Student: The target is D-aminoacyl-tRNA deacylase from the TACK group of archaea. What is the site like?

Tutor: It spans helices, strands and loops, with hydrophobic side chains among polar ones and several lysines.

Student: Here is the target's sequence: MIQDKFMILLVASLKDIAGMNIVHQLITNYPFKQTKESTTKNPIYYSCINNKKVLLKIIKEEITNTQNLPESFKNLNLIVFISRHCSSSGKPTFSVHTPGNINMAQMGGLPKTLSISPAQTMQNALKALEYLRDGSKLDFEVSYECTHHGPSLNIPTMFIELGSSKTQWHNSKAAKIVAHAAIHAISKFNISKKTAAIGIGGTHYNRKFTNLALNSDTIFGHIIPKYLIQYLDSEILNQCREKTLEKIDSSILDWKGIKSSDKPQLLKALKDINLPYKKI

And the starting minibinder: MSDLEQIALALEKLLGLKNGSIELNLVDEETGDILFVSLSKKGDEWSILVINADNDPDDDDVRVRFYRLTSEEVRKILSDPELMEKVFGRV

The two are predicted to dock like this:
């Protein structure tokens, strides 16, 4: 009869202009109340959204340097980082991804250690971003990013991002879209019975995987870019499978987005863990 | 220019507009302390978010202040140095 509600943590860094503009939109448009915990050193905003406990925390650190963040909370079910996206192209972009390091930990987290990917929640966020972008007529890309950077956490964790330069980070209309999409995804959060895929190949912004998620029921947990495929062995691939909230039943290979020299080792590693694959 | 002077200029600019927003990320050059100020105006309604933290690695305290104000209240704050400090000052 008595059920614990899901507890979801929204996180932004004070060092992140885009993240903080999204925080402003969250507090402005949703009924967040500042709460006092027993210590009161870090006040946390709270809201109940679709029968879920949603906490909003603002931190001083870079958002990728947050390995200890869960120690301050009891029984978190999902962490959603709201942040800027940086790209030298400066292309206006809304994006989602899970954090984790396939190889070296060049920007936070632990080497060869992934966070747990919430594949359904990321698809819900991605669809909301597309819908709201179209309704507001913003000229923004909507995309997955590959799994990258820290933190490496044992809790379902994702990023939702506003990019890719200062112009977009200051765009209040775009920040509002990200805020609404994050809340939409959170409001729909559940322990899904759907299966998910590992996406392998292509660039950091794989359009084929993004299009599948936007136009079908296919959902992706971890997405690995071309440049990191050489580091995929059975151990890392098994981590991609095990560190996805949903059951992974296959890998989807962007075949032309995989170096020919990497294909034999990749297929062997997939066979070694008995994971079926599909070429696209 | 001081933090409060930059904020006052931003408030004055927005008072002259029907709608708008301005964000300021103000870092104290001597301490490294961070003050983030987000001002949003829609007609006579303002949303103001003020967030600050010191640069002490042993202190993870982040102070968040949020105000919903009218333009009349903003004008009152702007005209009173003690209110400007209370609303926007580093803490």

How do we compare mutants?

Tutor: Each is made from the best design so far, the template, and compared with it. All structures and effects on binding are computed, not measured.

Student: Does changing the binder's Glu23 to Ile compromise binding relative to the start?

Tutor: No, it's a large predicted improvement, and Ile23 enters the template. On the binder's first strand, Glu23 rests against the target's Asn21 and hydrogen-bonds to its His170. Isoleucine packs against both, suggesting that this spot prefers nonpolar cover to a carboxylate, which is costly to strip of water. Elsewhere, binder Val64 gains target Pro43, while binder Ile51 loses target Met20 and binder Asp54 loses its salt bridge to target Lys60.

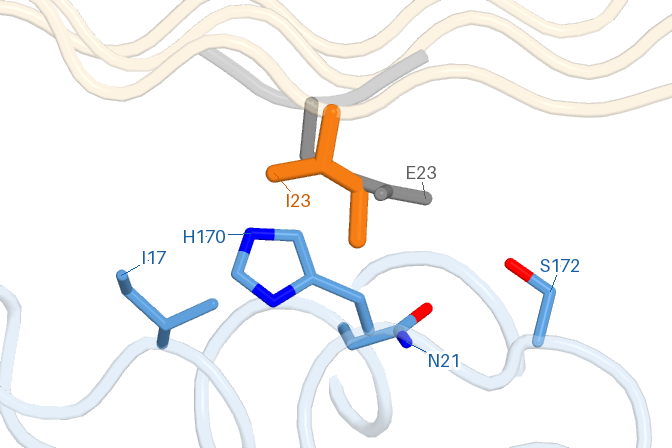
Glu23 to Ile near the target's Asn21 and His170, with the old side chain gray, the new one orange and target residues blue. In every panel, a dashed line is a polar contact in that particular model; the text goes by what most predictions agree on, which may be fewer bonds.

Student: Is the Ile51 to Tyr mutant an improvement or a regression?

Tutor: A large regression in predicted binding, so the template stands. Ile51, on the third strand, touches the target's Leu14. Tyrosine keeps that contact, hydrogen-bonds to the same residue's backbone and reaches target Met20. But binder Ile34 loses Leu14, and binder Ala53 and Asp56 lose target Lys60. The bulky ring probably pushes its neighbors off the surface.

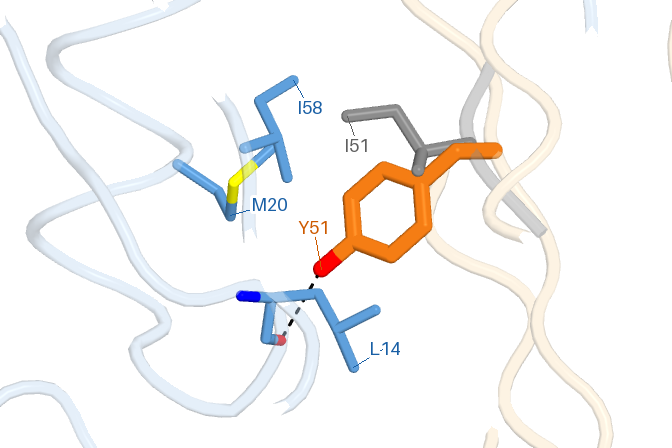
Ile51 to Tyr beside the target's Leu14, Met20 and Ile58.

Student: Can you tell me whether Arg63 to Tyr improves or worsens binding?

Tutor: It's predicted to improve it, and Tyr63 is carried forward. Arg63, on the fourth strand, lies against the target's Lys41, putting two positive charges together. Tyrosine keeps the contact and presumably relieves the repulsion. Binder Asp61 also gains a salt bridge to that lysine, and the backbone of binder Val62 gains hydrogen bonds to target Asn42.

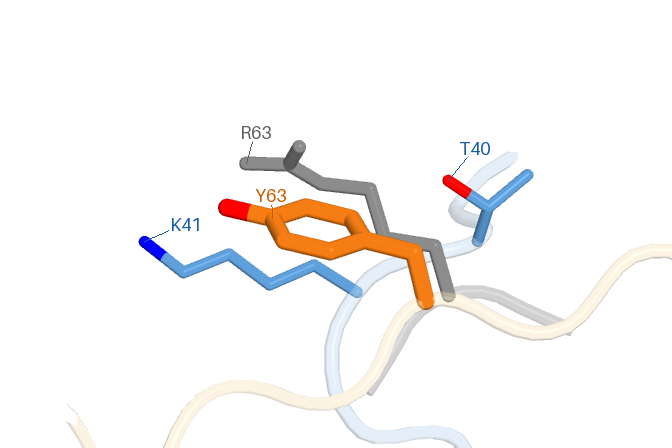
Arg63 to Tyr with the target's Thr40 and Lys41.

Student: Is the Val62 to Tyr mutant a stronger or weaker binder than the template?

Tutor: Much weaker, by prediction, so valine stays. This loop residue packs against the target's Ile59 and Lys60 while its backbone bonds to target Asn42. Tyrosine keeps those bonds, leaves Ile59 and spreads over the target's Leu14, Pro43 and Ile58, bonding to the last one's backbone. Despite some gains nearby, binder Ile34, Asp56 and Val64 lose target Leu14, Lys60 and Tyr45, respectively. The ring seems too large to fit without disturbing them.

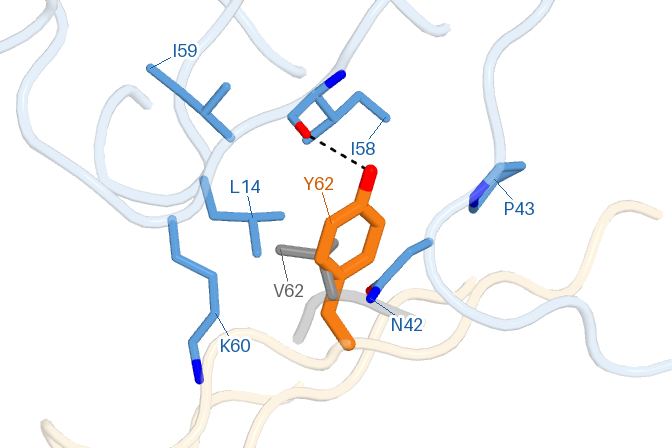
Val62 to Tyr among the target's Leu14, Asn42, Pro43, Ile58, Ile59 and Lys60.

Student: Suppose someone changes Val64 to Ile. Is that an upgrade for binding?

Tutor: No, a predicted downgrade, and it isn't kept. On the fourth strand, both residues pair backbones with the target's Thr40 and nestle against its Pro43, Tyr45 and Ile58. The contacts don't explain the loss, though the extra carbon may crowd a snug fit.

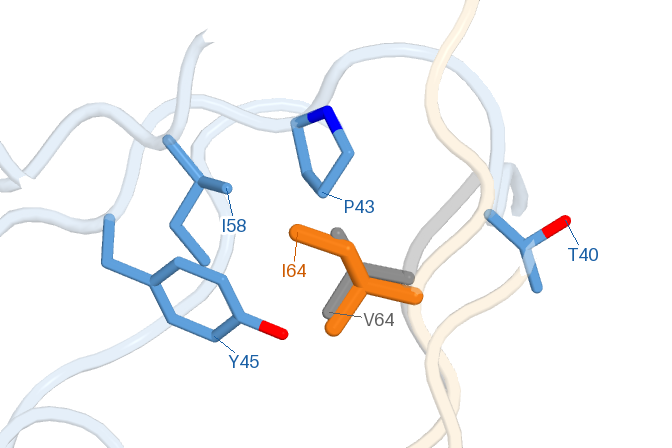
Val64 to Ile with the target's Thr40, Pro43, Tyr45 and Ile58.

Student: Does Ile51 to Ala weaken binding?

Tutor: No, it's computed to strengthen it, and Ala51 joins the template. Where isoleucine leans on the target's Leu14, alanine only grazes that residue and Met20, while binder Phe36 gains target Ile17. Given how tyrosine fares here, a small side chain may let the surrounding sheet settle more comfortably.

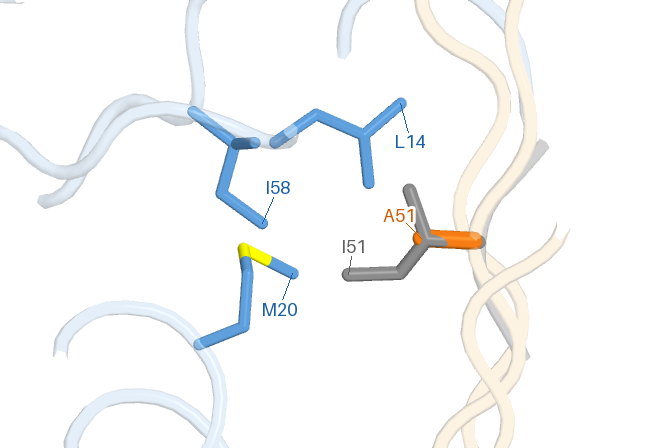
Ile51 to Ala beside the target's Leu14, Met20 and Ile58.

Student: Does Ile34 to Val compromise binding relative to that template?

Tutor: No, it's predicted to match it, so Ile34 remains. On the second strand, isoleucine touches the target's Leu14 and Lys15. The shorter valine reaches only Leu14, which suggests that the lysine contact adds little.

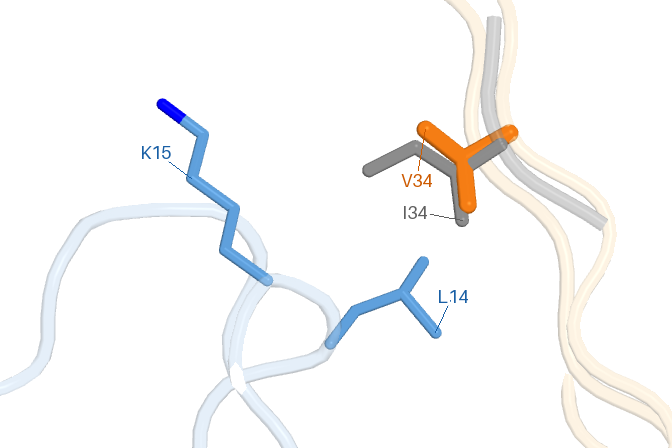
Ile34 to Val near the target's Leu14 and Lys15.

Student: For binding, is Asp61 to Leu an improvement or a regression?

Tutor: Neither; it's modelled as on par, and the template is unchanged. This loop aspartate forms a salt bridge with the target's Lys41 and a hydrogen bond with its Asn42. Leucine gives up both but still lies against the lysine. A new salt bridge from binder Asp59 to target Lys60 may compensate.

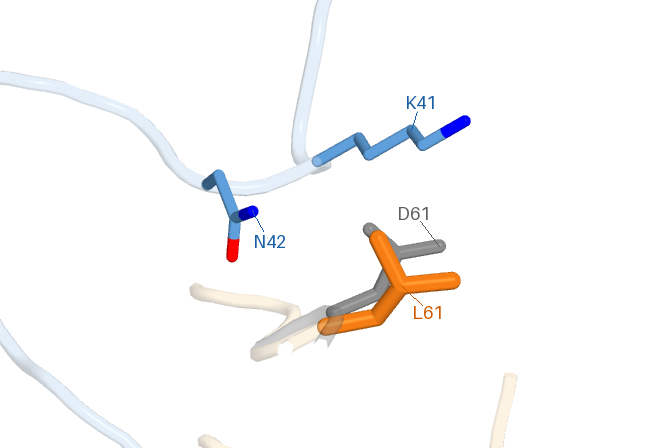
Asp61 to Leu with the target's Lys41 and Asn42.

Student: And does Asp61 to Glu improve or worsen binding?

Tutor: Neither; the prediction looks neutral, and aspartate stays. Glutamate retains the packing and salt bridge with target Lys41 but loses the bond to target Asn42. All three residues tried here touch the lysine, and neither polar link appears essential.

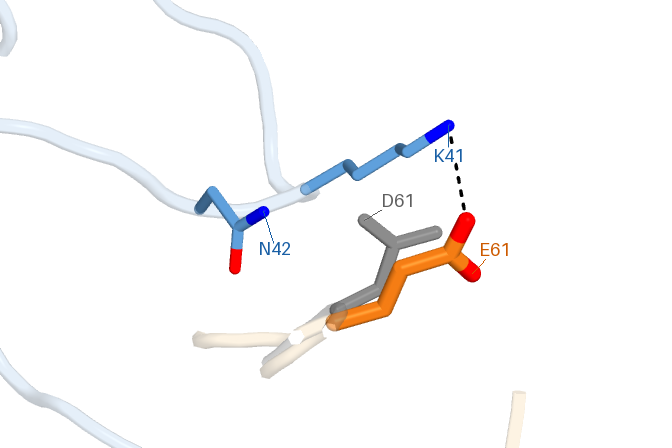
Asp61 to Glu with the target's Lys41 and Asn42.

Student: Is the Ile23 to Val mutant a stronger or weaker binder?

Tutor: Neither, its expected binding is about level, so we keep isoleucine. Valine holds on to the target's His170 but not its Asn21, and binder Ser21 loses its hydrogen bond to target Ser172. A branched nonpolar group against the histidine may be enough.

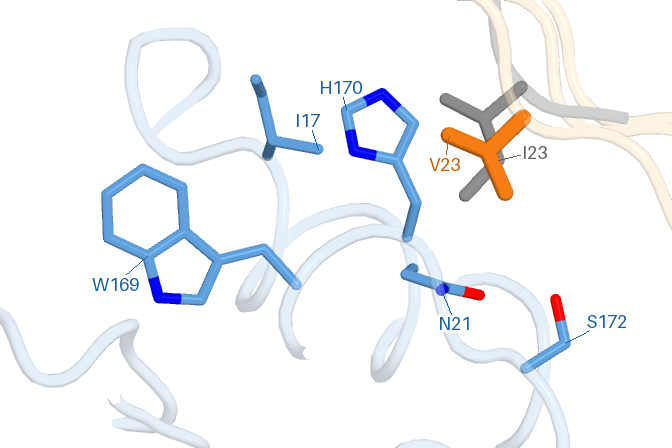
Ile23 to Val near the target's Asn21, His170 and Ser172.

Student: Suppose we change Asp59 to Ser. Is that an upgrade?

Tutor: No, more of a wash in the prediction, and it isn't adopted. Both loop residues hydrogen-bond to the target's Lys60 through their backbone, which probably explains why the side chain matters so little.

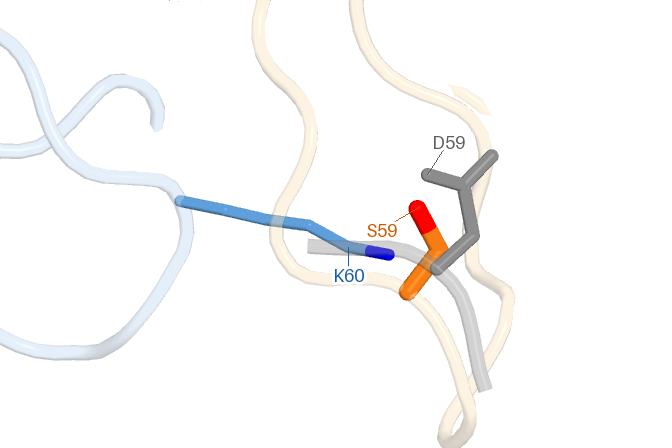
Asp59 to Ser beside the target's Lys60.

Student: Does Tyr63 to Phe weaken binding?

Tutor: No, predicted binding looks unaffected, and tyrosine remains. Either ring rests on the target's Lys41, so the hydroxyl seems dispensable. That fits the idea that arginine's drawback is its charge.

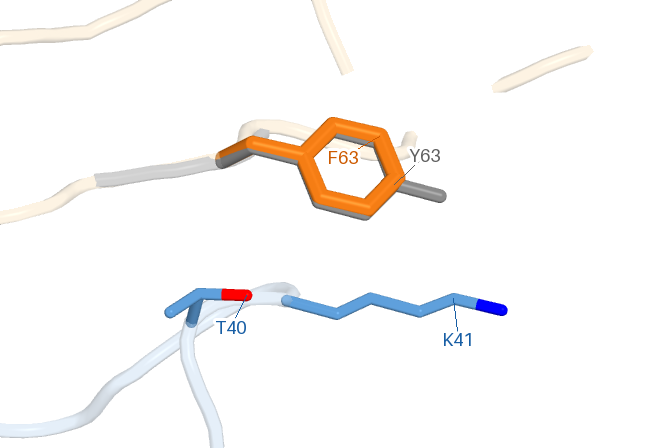
Tyr63 to Phe with the target's Thr40 and Lys41.

Student: Does Asp56 to Leu compromise binding?

Tutor: No, it's computed to match the template, which stays as it is. This loop position also bonds to target Lys60 through its backbone. Leucine does the same, so the negative charge appears unnecessary.

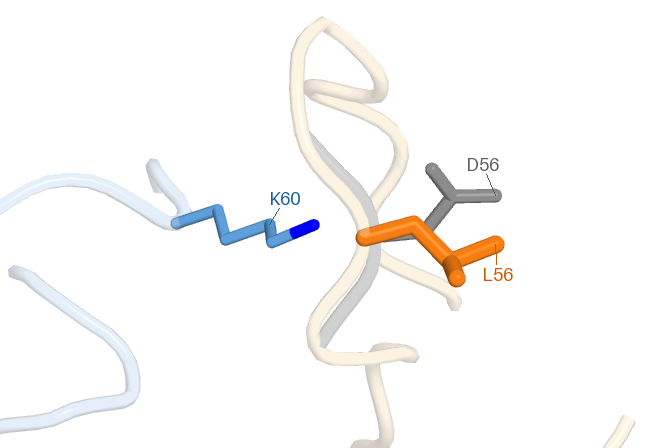
Asp56 to Leu beside the target's Lys60.

Student: Is the Arg68 to Leu mutant an improvement or a regression?

Tutor: Neither; its predicted binding is on par, and arginine is retained. From the fourth strand, Arg68 hydrogen-bonds to the backbone of the target's Ile27 and Thr28 and touches the latter. Leucine makes no lasting contact. Those bonds may be worth little because water can replace them.

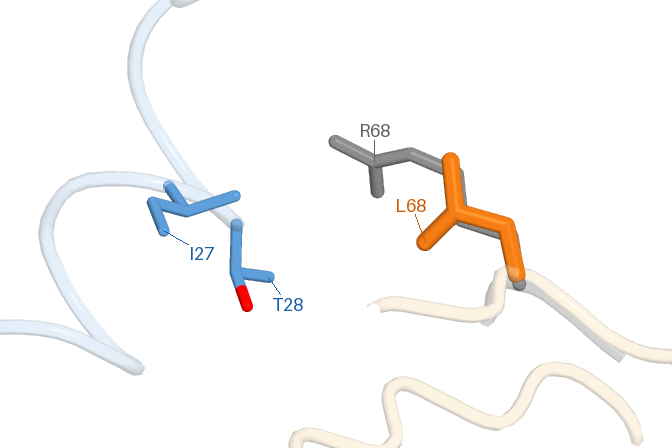
Arg68 to Leu near the target's Ile27 and Thr28.

Student: Can you tell me whether Val62 to Ile improves or worsens binding?

Tutor: Neither; it looks neutral in the model, so valine stays. Isoleucine preserves the bonds to the target's Asn42 and the packing against its Ile59 and Lys60, and adds its Leu14 and Ile58. There seems to be room for one more carbon, though not for tyrosine's ring, and the extra contacts bring no evident benefit.

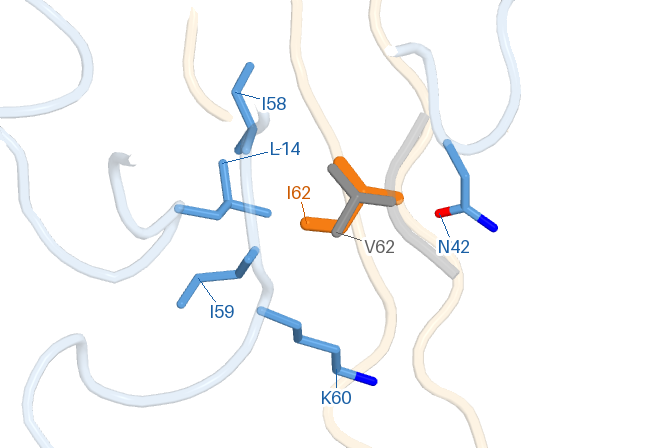
Val62 to Ile among the target's Leu14, Asn42, Ile58, Ile59 and Lys60.

Student: Does Ser47 to Arg make a stronger or weaker binder?

Tutor: Neither, it's predicted to be about even, and serine remains. On the third strand, the serine side chain hydrogen-bonds to the target's His24 and Thr28. Arginine loses those bonds but keeps a backbone bond to His24 and contact with Thr28, which may suffice. Binder Arg68 also loses its bond to that threonine's backbone.

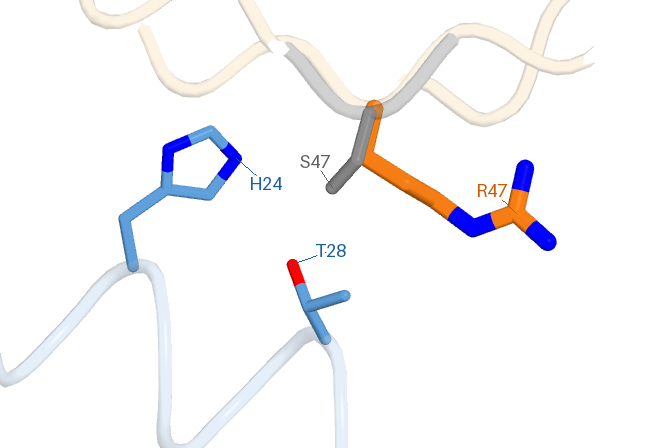
Ser47 to Arg with the target's His24 and Thr28.

Student: Suppose someone changes the binder's Ser21 to Gln. Is that an upgrade?

Tutor: No, a wash for predicted binding, so it isn't kept. On the first strand, serine hydrogen-bonds to the target's Ser172. Glutamine touches that residue and bonds to target Asn21 instead, apparently an even trade.

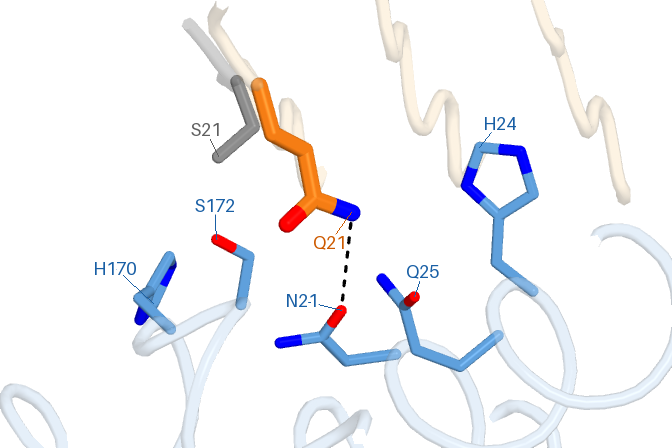
Ser21 to Gln near the target's Asn21, His170 and Ser172.

Student: Which design is best overall?

Tutor: The one combining Glu23 to Ile, Arg63 to Tyr and Ile51 to Ala. It's predicted to bind far better than the start, with a confidently modelled interface.

Its sequence is: MSDLEQIALALEKLLGLKNGSIILNLVDEETGDILFVSLSKKGDEWSILVANADNDPDDDDVYVRFYRLTSEEVRKILSDPELMEKVFGRV

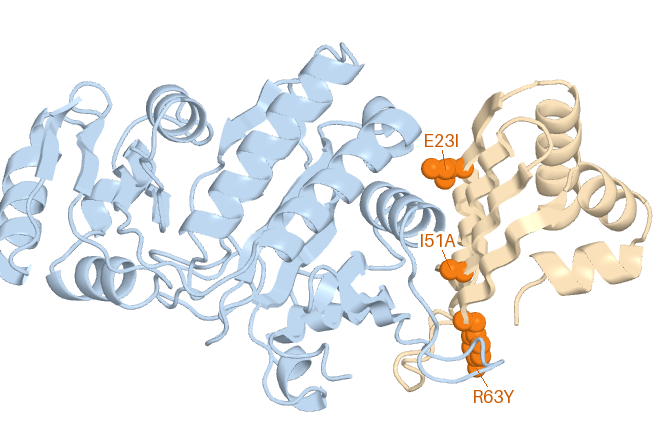
The whole final complex, with the target pale blue, the binder pale orange and side chains that differ from the start as orange spheres.

Student: So what does this target want from a binder?

Tutor: The predictions favor a closely fitted, largely nonpolar sheet. Binder Ile34, Phe36, Leu49 and Phe66 cover the target from Leu14 to Ile27. Binder Val62 and Val64 pair backbones with the target's Asn42 and Thr40, and binder backbone groups at 54, 56 and 59 hold target Lys60.

On the binder, they favor isoleucine or valine at 23 against target His170, an uncharged aromatic ring at 63 against target Lys41, alanine at 51, valine or isoleucine at 62, and valine at 64. Positions 21, 34, 47, 56, 59, 61 and 68 tolerate the single changes tried. They disfavor glutamate at 23, arginine at 63, tyrosine at 51 or 62, and even isoleucine at 64. On this surface, fit appears to count for more than added contacts.